User: How can a binder grip a mostly helical surface where exposed hydrocarbon and aromatic groups lie among many acidic side chains? The target is a type II toxin-antitoxin system RelE/ParE family toxin from an Acidobacteriota bacterium, and the binder is a 94-residue minibinder.

Target: MKYSVIKRPGAADDIEECFFHIAKDNREIGSAFLVAVEDGLEELAEFPLLGKAIELRYKEVGDVRMWHVKGFDNYLIFYTVQGNNIVVTRVLHGSRDIDDLLS

Starting binder: MRLRARRDSQALQFLLQLARIINRYLALFPGEDTVRDVIDWLVYLPTRIGRRLEVIDRSDNVVVVRVEDDDGETSIVRFTVDPETLELTIEDVD

A model of the two together, with the target as the first chain:
Amino acid sequence: MKYSVIKRPGAADDIEECFFHIAKDNREIGSAFLVAVEDGLEELAEFPLLGKAIELRYKEVGDVRMWHVKGFDNYLIFYTVQGNNIVVTRVLHGSRDIDDLLS
Amino acid sequence: MRLRARRDSQALQFLLQLARIINRYLALFPGEDTVRDVIDWLVYLPTRIGRRLEVIDRSDNVVVVRVEDDDGETSIVRFTVDPETLELTIEDVD
């Protein structure tokens, strides 16, 4: 059974911001980023547990998982599995503090 | 914007995301060259997301895309850029 993918508004905003950051220097690479994100989400829809579970010992954060955008080394997809849904919560550049993500 | 299968279709969600991005792009870089670039984008990008999206028609300011959802049900979506306002709209085609 293939899971449904839901992008939270924050994740949709993140994807847009990542696109414009990349595309300002090279629109073709920005376009490739959008494709790479969608490919990653399709893979997660078939295999929801591929992403690495994130353990934040001092914070009670459900089962948040992290998956790389292939070809874009520092871009990460953060998601949870809720019922039959992959819920994408954020898409962030990996140089950003994960604790900032949770504040 | 009137669309049918929003939640269960990754393909449709991508088109909605692309519409948001394109509207922002048009606002940041207004001009007729930008409209042509956007139309080229709308023709190119859906074909890269896989077999669930197919561009079936285009003009100077319109792109028509066939969308197959996860259940195999198809719909037809039309993107239109108003050449005067530079607004992109997306709608189902009956």
């Amino acid at each position: 059974m293939k899971y449904s993918v839901i992008k939270r508004p924050g994740a949709a905003d993140d994807i847009e911001e990542c696109f414009f950051h990349i595309a300002k220097d090279n629109r073709e690479i920005g376009s490739a980023f959008l494709v790479a994100v969608e490919d990653g989400l399709e893979e997660l829809a078939e295999f929801p547990l591929l992403g690495k579970a994130i353990e934040l010992r001092y914070k009670e954060v459900g089962d948040v998982r992290m998956w790389h955008v292939k070809g874009f080394d520092n871009y990460l997809i953060f998601y949870t599995v809720q019922g039959n849904n992959i819920v994408v919560t954020r898409v962030l550049h990996g140089s950003r503090d994960i604790d900032d993500l949770l504040s | 914007m009137r669309l049918r299968a929003r939640r269960d279709s990754q393909a449709l969600q991508f088109l909605l995301q692309l519409a948001r991005i394109i509207n922002r792009y048009l606002a940041l870089f207004p001009g007729e060259d930008t409209v042509r670039d956007v139309i080229d984008w709308l023709v190119y990008l859906p074909t890269r997301i896989g077999r669930r999206l197919e561009v079936i028609d285009r003009s100077d300011n319109v792109v028509v895309v066939r969308v197959e959802d996860d259940d195999g049900e198809t719909s037809i979506v039309r993107f239109t850029v108003d050449p005067e306002t530079l607004e992109l709209t997306i709608e189902d085609v009956d």

Expert: It has to cover nonpolar surface while leaving charged groups with water or a partner. All structures and binding changes discussed here are computed, not measured.

User: Does p.Gln10Leu in the binder impair binding to the target?

Expert: No, predicted binding improves, and this variant becomes the current lead. Gln10, in the binder's first helix, hydrogen-bonds to target Glu38 and rests against Leu41 and Glu42. Leucine gives up the hydrogen bonding, keeps the packing and also reaches target Val5. A nonpolar side chain probably suits the patch formed by Val5 and Leu41 better than an amide does.

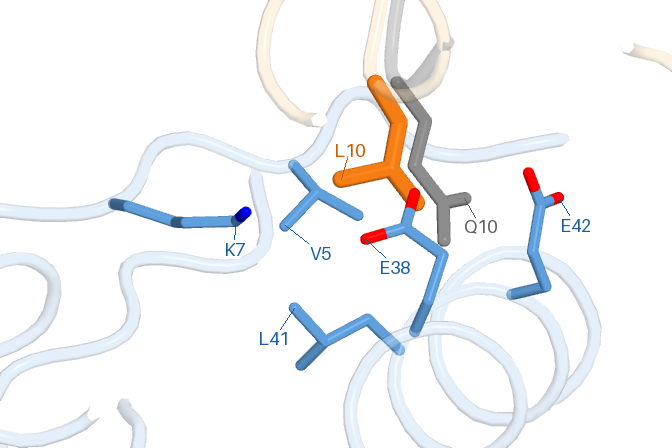
The p.Gln10Leu change, with the old side chain gray, the new one orange, and target Val5, Glu38, Leu41 and Glu42 blue. The close-ups each come from a single predicted structure, whose polar contacts are dashed; the description keeps to bonds found in a majority of the models.

User: Is the p.Arg7Ile variant likely to gain or lose affinity?

Expert: Likely neither; predicted affinity holds, and the current lead stays. Neither arginine nor isoleucine makes a lasting target contact from this binder loop, which may be why losing the charge matters little.

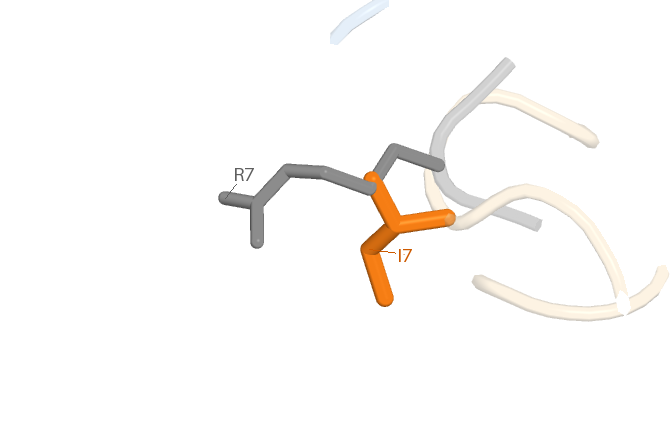
The p.Arg7Ile change, with no target residue near enough to draw.

User: If p.Leu10Val and p.Ile21Ser were the only differences from the current lead, would binding remain the same?

Expert: No, it is predicted to fall sharply, so both are dropped. Valine still meets target Glu42 but no longer reaches Val5 or Leu41. Binder Ile21, also in the first helix, nestles among target Glu16, Phe19, Phe20 and Leu34, whereas serine retains only Phe19. Both changes remove nonpolar packing, and this round cannot divide the blame.

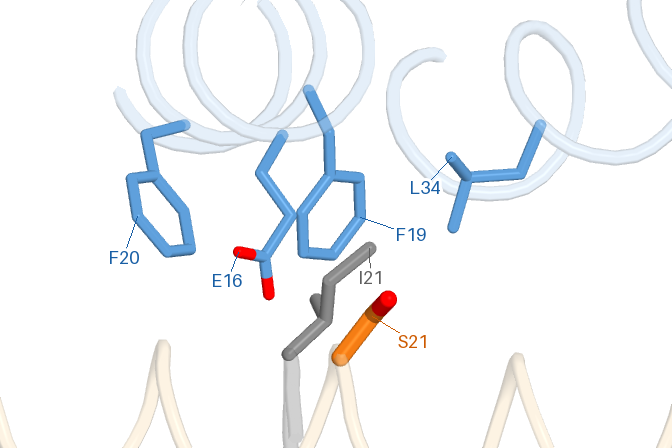
The p.Ile21Ser change beside target Glu16, Phe19, Phe20 and Leu34.

User: After p.Leu18Tyr and p.Leu45Thr, does the binder attach better than before?

Expert: No, it is modelled to attach about as before, and neither is kept. Binder Leu18 only grazes target Leu34, while tyrosine lies against Leu34 and Ser31 and hydrogen-bonds to the latter. In the binder's second helix, threonine largely gives up Leu45's contact with target Ser31. The gain and loss may cancel, or both may be minor.

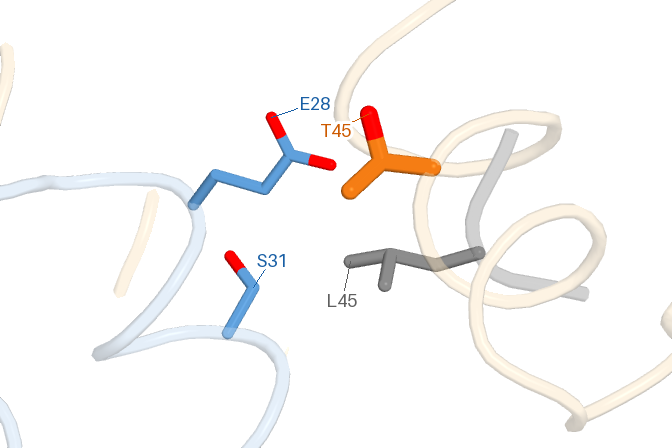
The p.Leu45Thr change near target Glu28 and Ser31, with the old binder overlaid on the new pose.

User: Would p.Arg20Met with p.Arg24Pro strengthen the binder's grip?

Expert: No, the predicted grip is far weaker, and the pair is discarded. In the current lead, binder Arg20 forms a salt bridge with target Glu16, while binder Arg24 pairs with target Glu16 and Glu17 and leans on Phe20. The variant cannot be placed reliably, so its contacts are unknown. It removes positive charges facing an acidic patch, and proline may also disrupt the first helix.

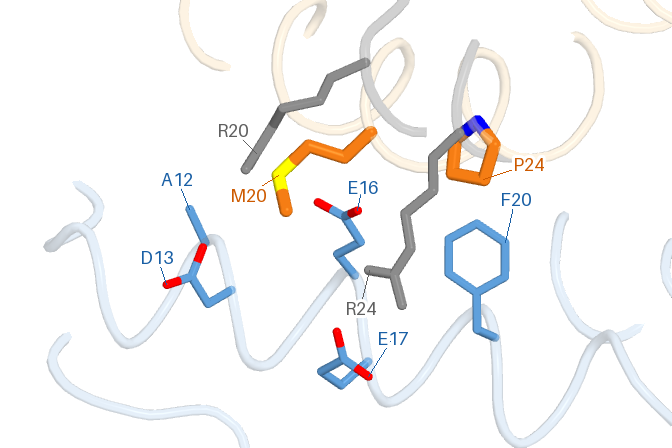
The p.Arg20Met and p.Arg24Pro changes overlaid on the earlier pose, near target Asp13, Glu16, Glu17 and Phe20.

User: Do p.Leu18Trp and p.Ile21Leu impair binding?

Expert: Yes, binding is predicted to suffer, so the current lead stands. Tryptophan adds packing against target Phe19, Ser31 and Leu34, and leucine meets the same residues as isoleucine. Elsewhere, binder Gln17 loses target Lys7 and Ile15, and binder Arg24 loses its salt bridge to target Glu17. The added bulk or altered branching may shift the helix at its neighbours' expense.

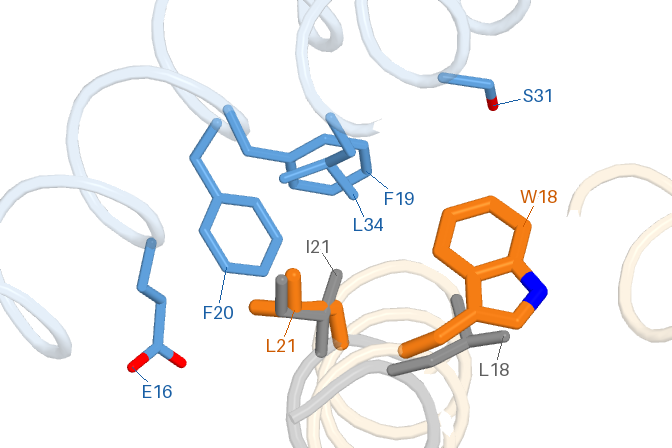
The p.Leu18Trp and p.Ile21Leu changes among target Glu16, Phe19, Phe20, Ser31 and Leu34.

User: Assess whether p.Glu87Arg is likely to raise or lower affinity.

Expert: Probably neither; computed affinity is about level, and the change is not adopted. This binder strand position has no steady hold on the target with either charge, so the arginine is presumably not placed to benefit from the acidic surface.

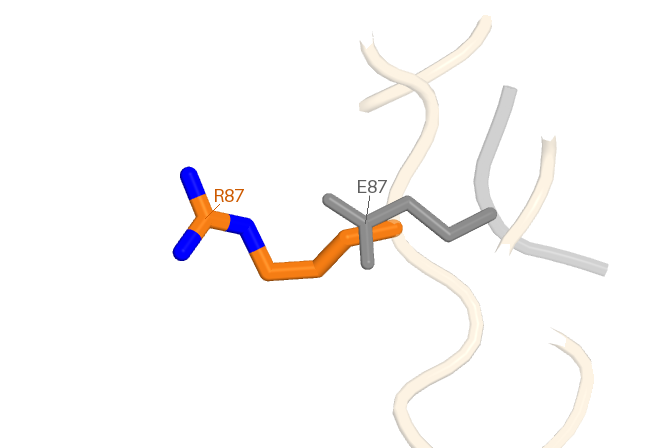
The p.Glu87Arg change, with no target residue within drawing range.

User: With only p.Leu10Val and p.Gln13Thr added to the current lead, would binding stay the same?

Expert: No, a large decrease is predicted, and both are rejected. Binder Leu10's packing against target Val5, Leu41 and Glu42 dwindles to a brush with Val5. Binder Gln13 lightly touches target Val5 and Lys7, while threonine makes no lasting contact. Valine again accompanies a large loss, suggesting that position 10 needs reach, though it is never changed to valine alone.

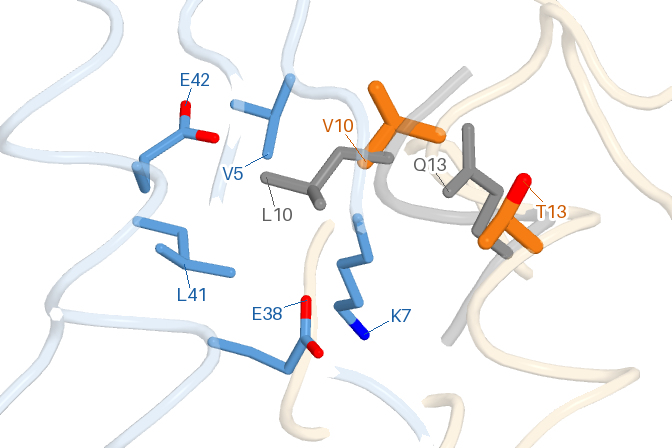
The p.Leu10Val and p.Gln13Thr changes beside target Val5, Lys7, Leu41 and Glu42.

User: Could you say whether the binder attaches better after p.Phe14Leu and p.Tyr25Arg?

Expert: It is predicted to attach far less well, so neither carries forward. In the current lead's first helix, Phe14 lies against target Glu38, and Tyr25 against target Phe19, Phe20 and Arg27. No dependable arrangement emerges for the variant. Losing the aromatic rings could be costly, as could bringing a positive charge near target Arg27.

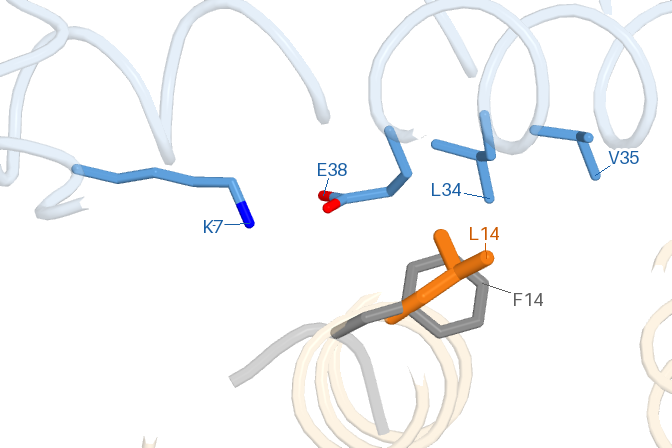
The p.Phe14Leu change near target Lys7, Leu34, Val35 and Glu38.

User: Would p.Leu16Val and p.Thr85Ser tighten the grip?

Expert: No, modelled binding stays roughly where it is, and so does the current lead. Binder position 16 is in the first helix and position 85 in a loop. Neither engages the target steadily before or after these conservative changes.

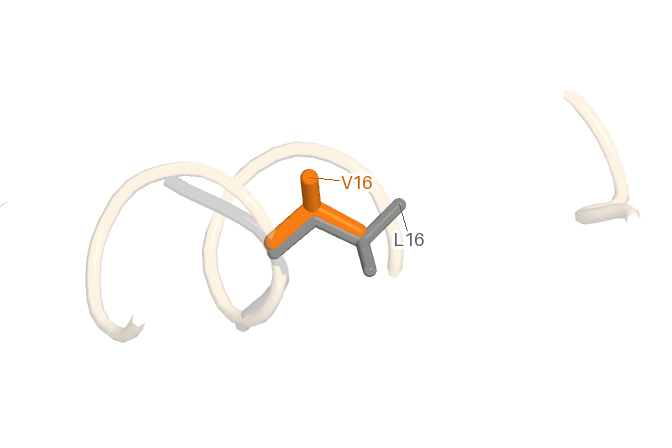
The p.Leu16Val change, with no target residue close enough to show.

User: Does p.Ile21Asp impair binding?

Expert: Yes, predicted binding is severely impaired, and isoleucine stays. The variant has no trustworthy pose, but the earlier contacts suggest a reason. Aspartate would put a negative charge against target Phe19, Phe20 and Leu34, where shedding water is costly, and beside the like charge of Glu16.

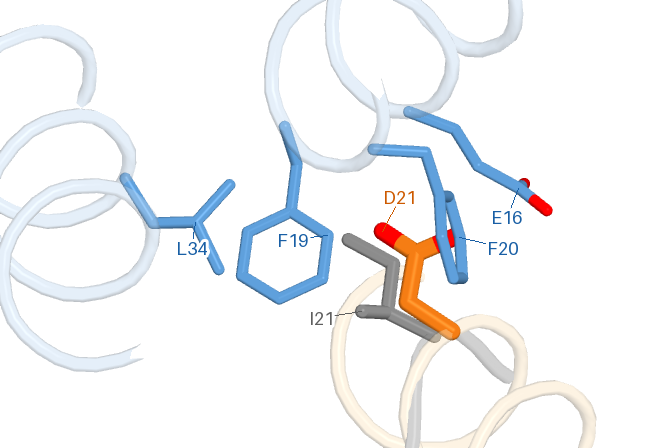
The p.Ile21Asp change overlaid on the earlier pose, beside target Glu16, Phe19, Phe20 and Leu34.

User: Is p.Ile21Met likely to bring a gain or a loss of affinity?

Expert: A large loss is predicted, so it is set aside. Methionine still meets target Glu16, Phe19 and Leu34 but misses Phe20, and binder Gln17 loses target Ile15. Being nonpolar is apparently not enough here. Isoleucine's compact, branched shape probably fits better than a long, flexible chain.

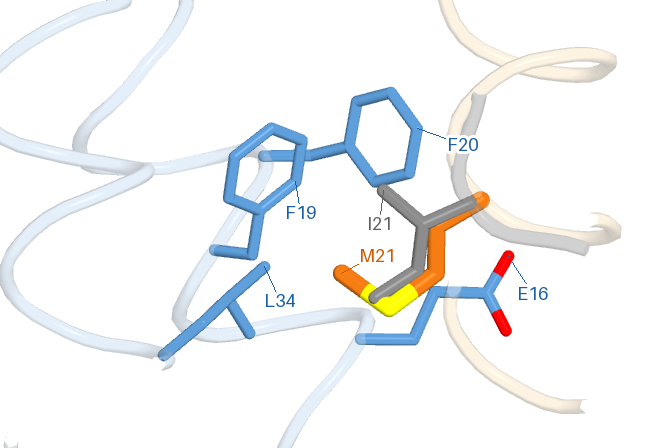
The p.Ile21Met change among target Glu16, Phe19, Phe20 and Leu34.

User: If p.Arg52Lys were the only difference, would binding remain the same?

Expert: Yes, it is expected to remain about the same, and the current lead is retained. Arg52, in a binder loop, forms a salt bridge with target Glu42 but also sits near the positive target Lys2. Lysine keeps neither interaction, so an attraction and a repulsion may disappear together.

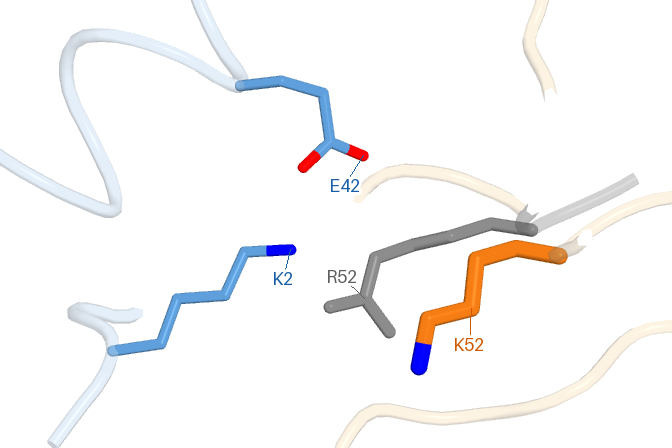
The p.Arg52Lys change near target Lys2 and Glu42.

User: After p.Gln17Leu and p.Asp33Leu, does the binder attach better?

Expert: Yes, it is predicted to attach better, and both join Leu10 in the current lead. Binder Gln17 hydrogen-bonds to target Lys7 and the Ala12 backbone and touches Ile15. Leucine instead makes nonpolar contact with Ala12 and Ile15, while binder Arg20 takes up a hydrogen bond to that backbone. In a binder loop, Leu33 trades aspartate's salt bridge with target Arg27 for a glancing touch. Better nonpolar coverage at position 17 is a plausible explanation, but neither change is tested alone.

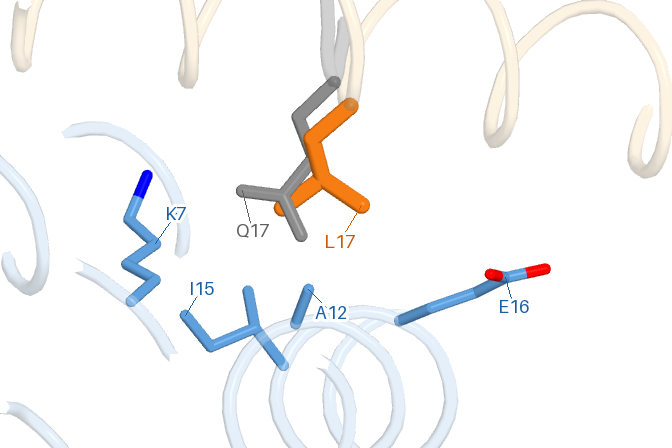
The p.Gln17Leu change beside target Lys7, Ala12, Ile15 and Glu16.

User: Would p.Tyr25Trp and p.Leu45Ile strengthen the hold on the target?

Expert: No, computed binding is roughly unchanged, and neither is taken up. Tryptophan keeps tyrosine's contacts with target Phe20 and Arg27 and adds Phe19 and Ala23. Isoleucine rests on target Ser31 as leucine does. The larger ring seems tolerated, but the contacts do not explain why its wider coverage brings no gain.

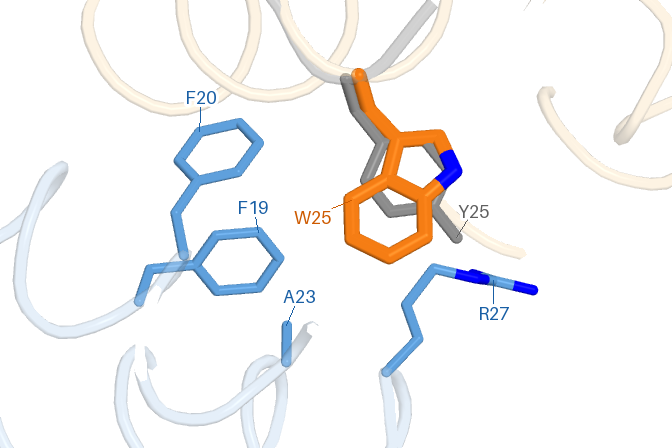
The p.Tyr25Trp change beside target Phe19, Phe20, Ala23 and Arg27.

User: Do p.Phe14Met and p.Arg51Glu impair binding?

Expert: Yes, predicted binding weakens, and both are dropped. Methionine keeps phenylalanine's contact with target Glu38 and adds Leu34 and Val37. Binder Arg51, in a loop, forms a salt bridge with target Asp39 and lies against Glu42, whereas glutamate holds neither. Reversing the charge beside these acids may outweigh the new packing, though methionine could also contribute to the loss.

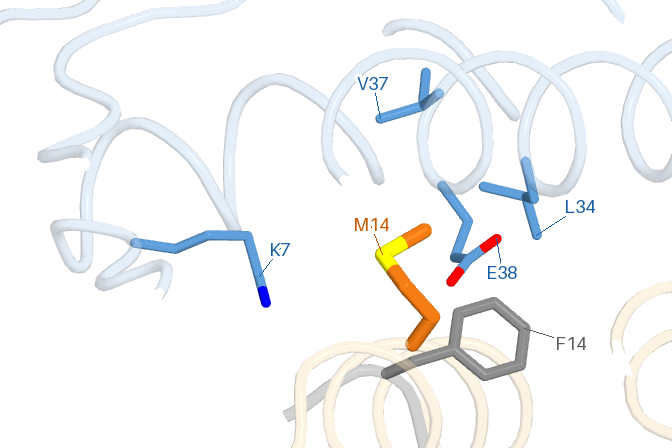
The p.Phe14Met change near target Lys7, Leu34, Val37 and Glu38.

User: Assess whether a variant with p.Phe14Tyr and p.Asp70Thr is likely to gain or lose affinity.

Expert: It is predicted to lose affinity, leaving the current lead in place. Tyrosine retains target Glu38 and adds Leu34, while binder loop position 70 swaps a faint contact with target Ser4 for one with Lys2. These contacts do not account for the loss, although partly burying tyrosine's hydroxyl without a partner is one possibility.

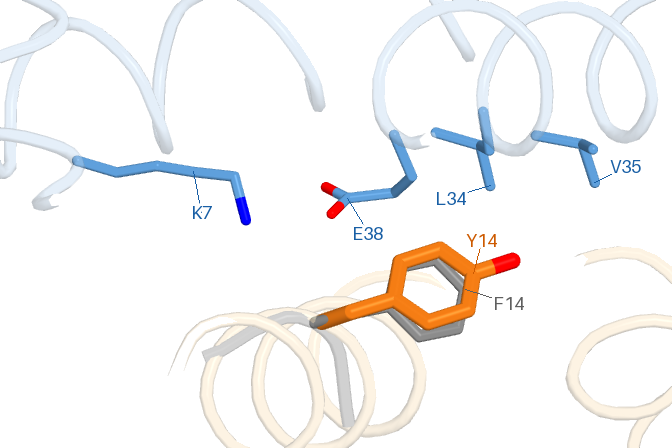
The p.Phe14Tyr change beside target Lys7, Leu34, Val35 and Glu38.

User: If p.Tyr25His and p.Leu33Phe were the only differences, would binding hold steady?

Expert: No, it is predicted to drop steeply, and neither is kept. Histidine retains tyrosine's contact with target Phe20 but loses Arg27, which binder position 33 only skims as either leucine or phenylalanine. The smaller, more polar ring may cover this patch poorly, though the round does not isolate it.

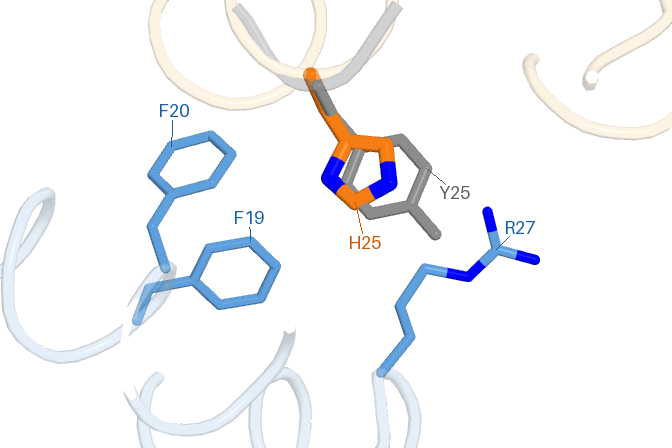
The p.Tyr25His change near target Phe19, Phe20 and Arg27.

User: Which design is best overall, and what does this target want from a binder?

Expert: The best carries p.Gln10Leu, p.Gln17Leu and p.Asp33Leu. It is predicted to bind far better than the starting design, with a confidently modelled interface.

Final binder: MRLRARRDSLALQFLLLLARIINRYLALFPGELTVRDVIDWLVYLPTRIGRRLEVIDRSDNVVVVRVEDDDGETSIVRFTVDPETLELTIEDVD

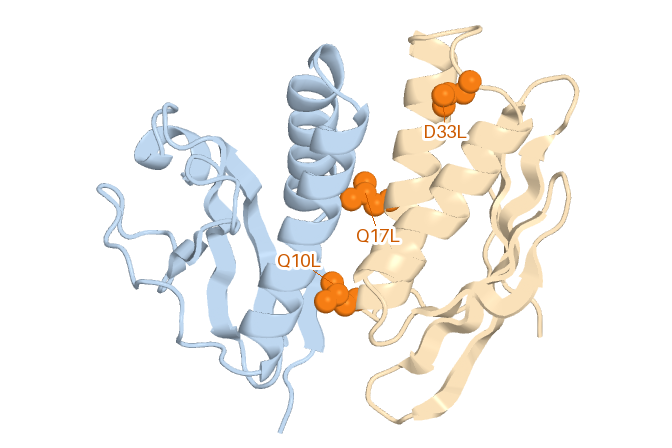
The whole final complex, with the target pale blue, the binder pale orange, and side chains that differ from the start as orange spheres.

The predictions favor a first helix with a well-fitted nonpolar stripe: Leu10 against target Val5 and Leu41, Leu17 against target Ala12 and Ile15, and Ile21 among target Phe19, Phe20 and Leu34. Single changes support Leu10 and Ile21, while Leu17's gain comes together with Leu33. Paired changes suggest keeping binder Phe14 against target Glu38, and a large aromatic, tyrosine or tryptophan, at binder position 25 over target Phe20 and Arg27.

Around that stripe, the favored design meets acids with positive charge. Binder Arg20 pairs with target Asp13 and Glu16, binder Arg24 with target Glu16 and Glu17, and binder Arg51 with target Asp39. Trp41, Leu45, Arg48 and Ile49 in the binder's second helix add packing, though only Leu45 is varied.

The predictions argue against replacing binder Ile21, even with nonpolar methionine. Less directly, they disfavor shortening Leu10, replacing Phe14, putting histidine or arginine at position 25, introducing proline into the first helix, or removing the charges at positions 20, 24 and 51. Changes away from the interface make little predicted difference, and extra contacts alone do not promise a better design.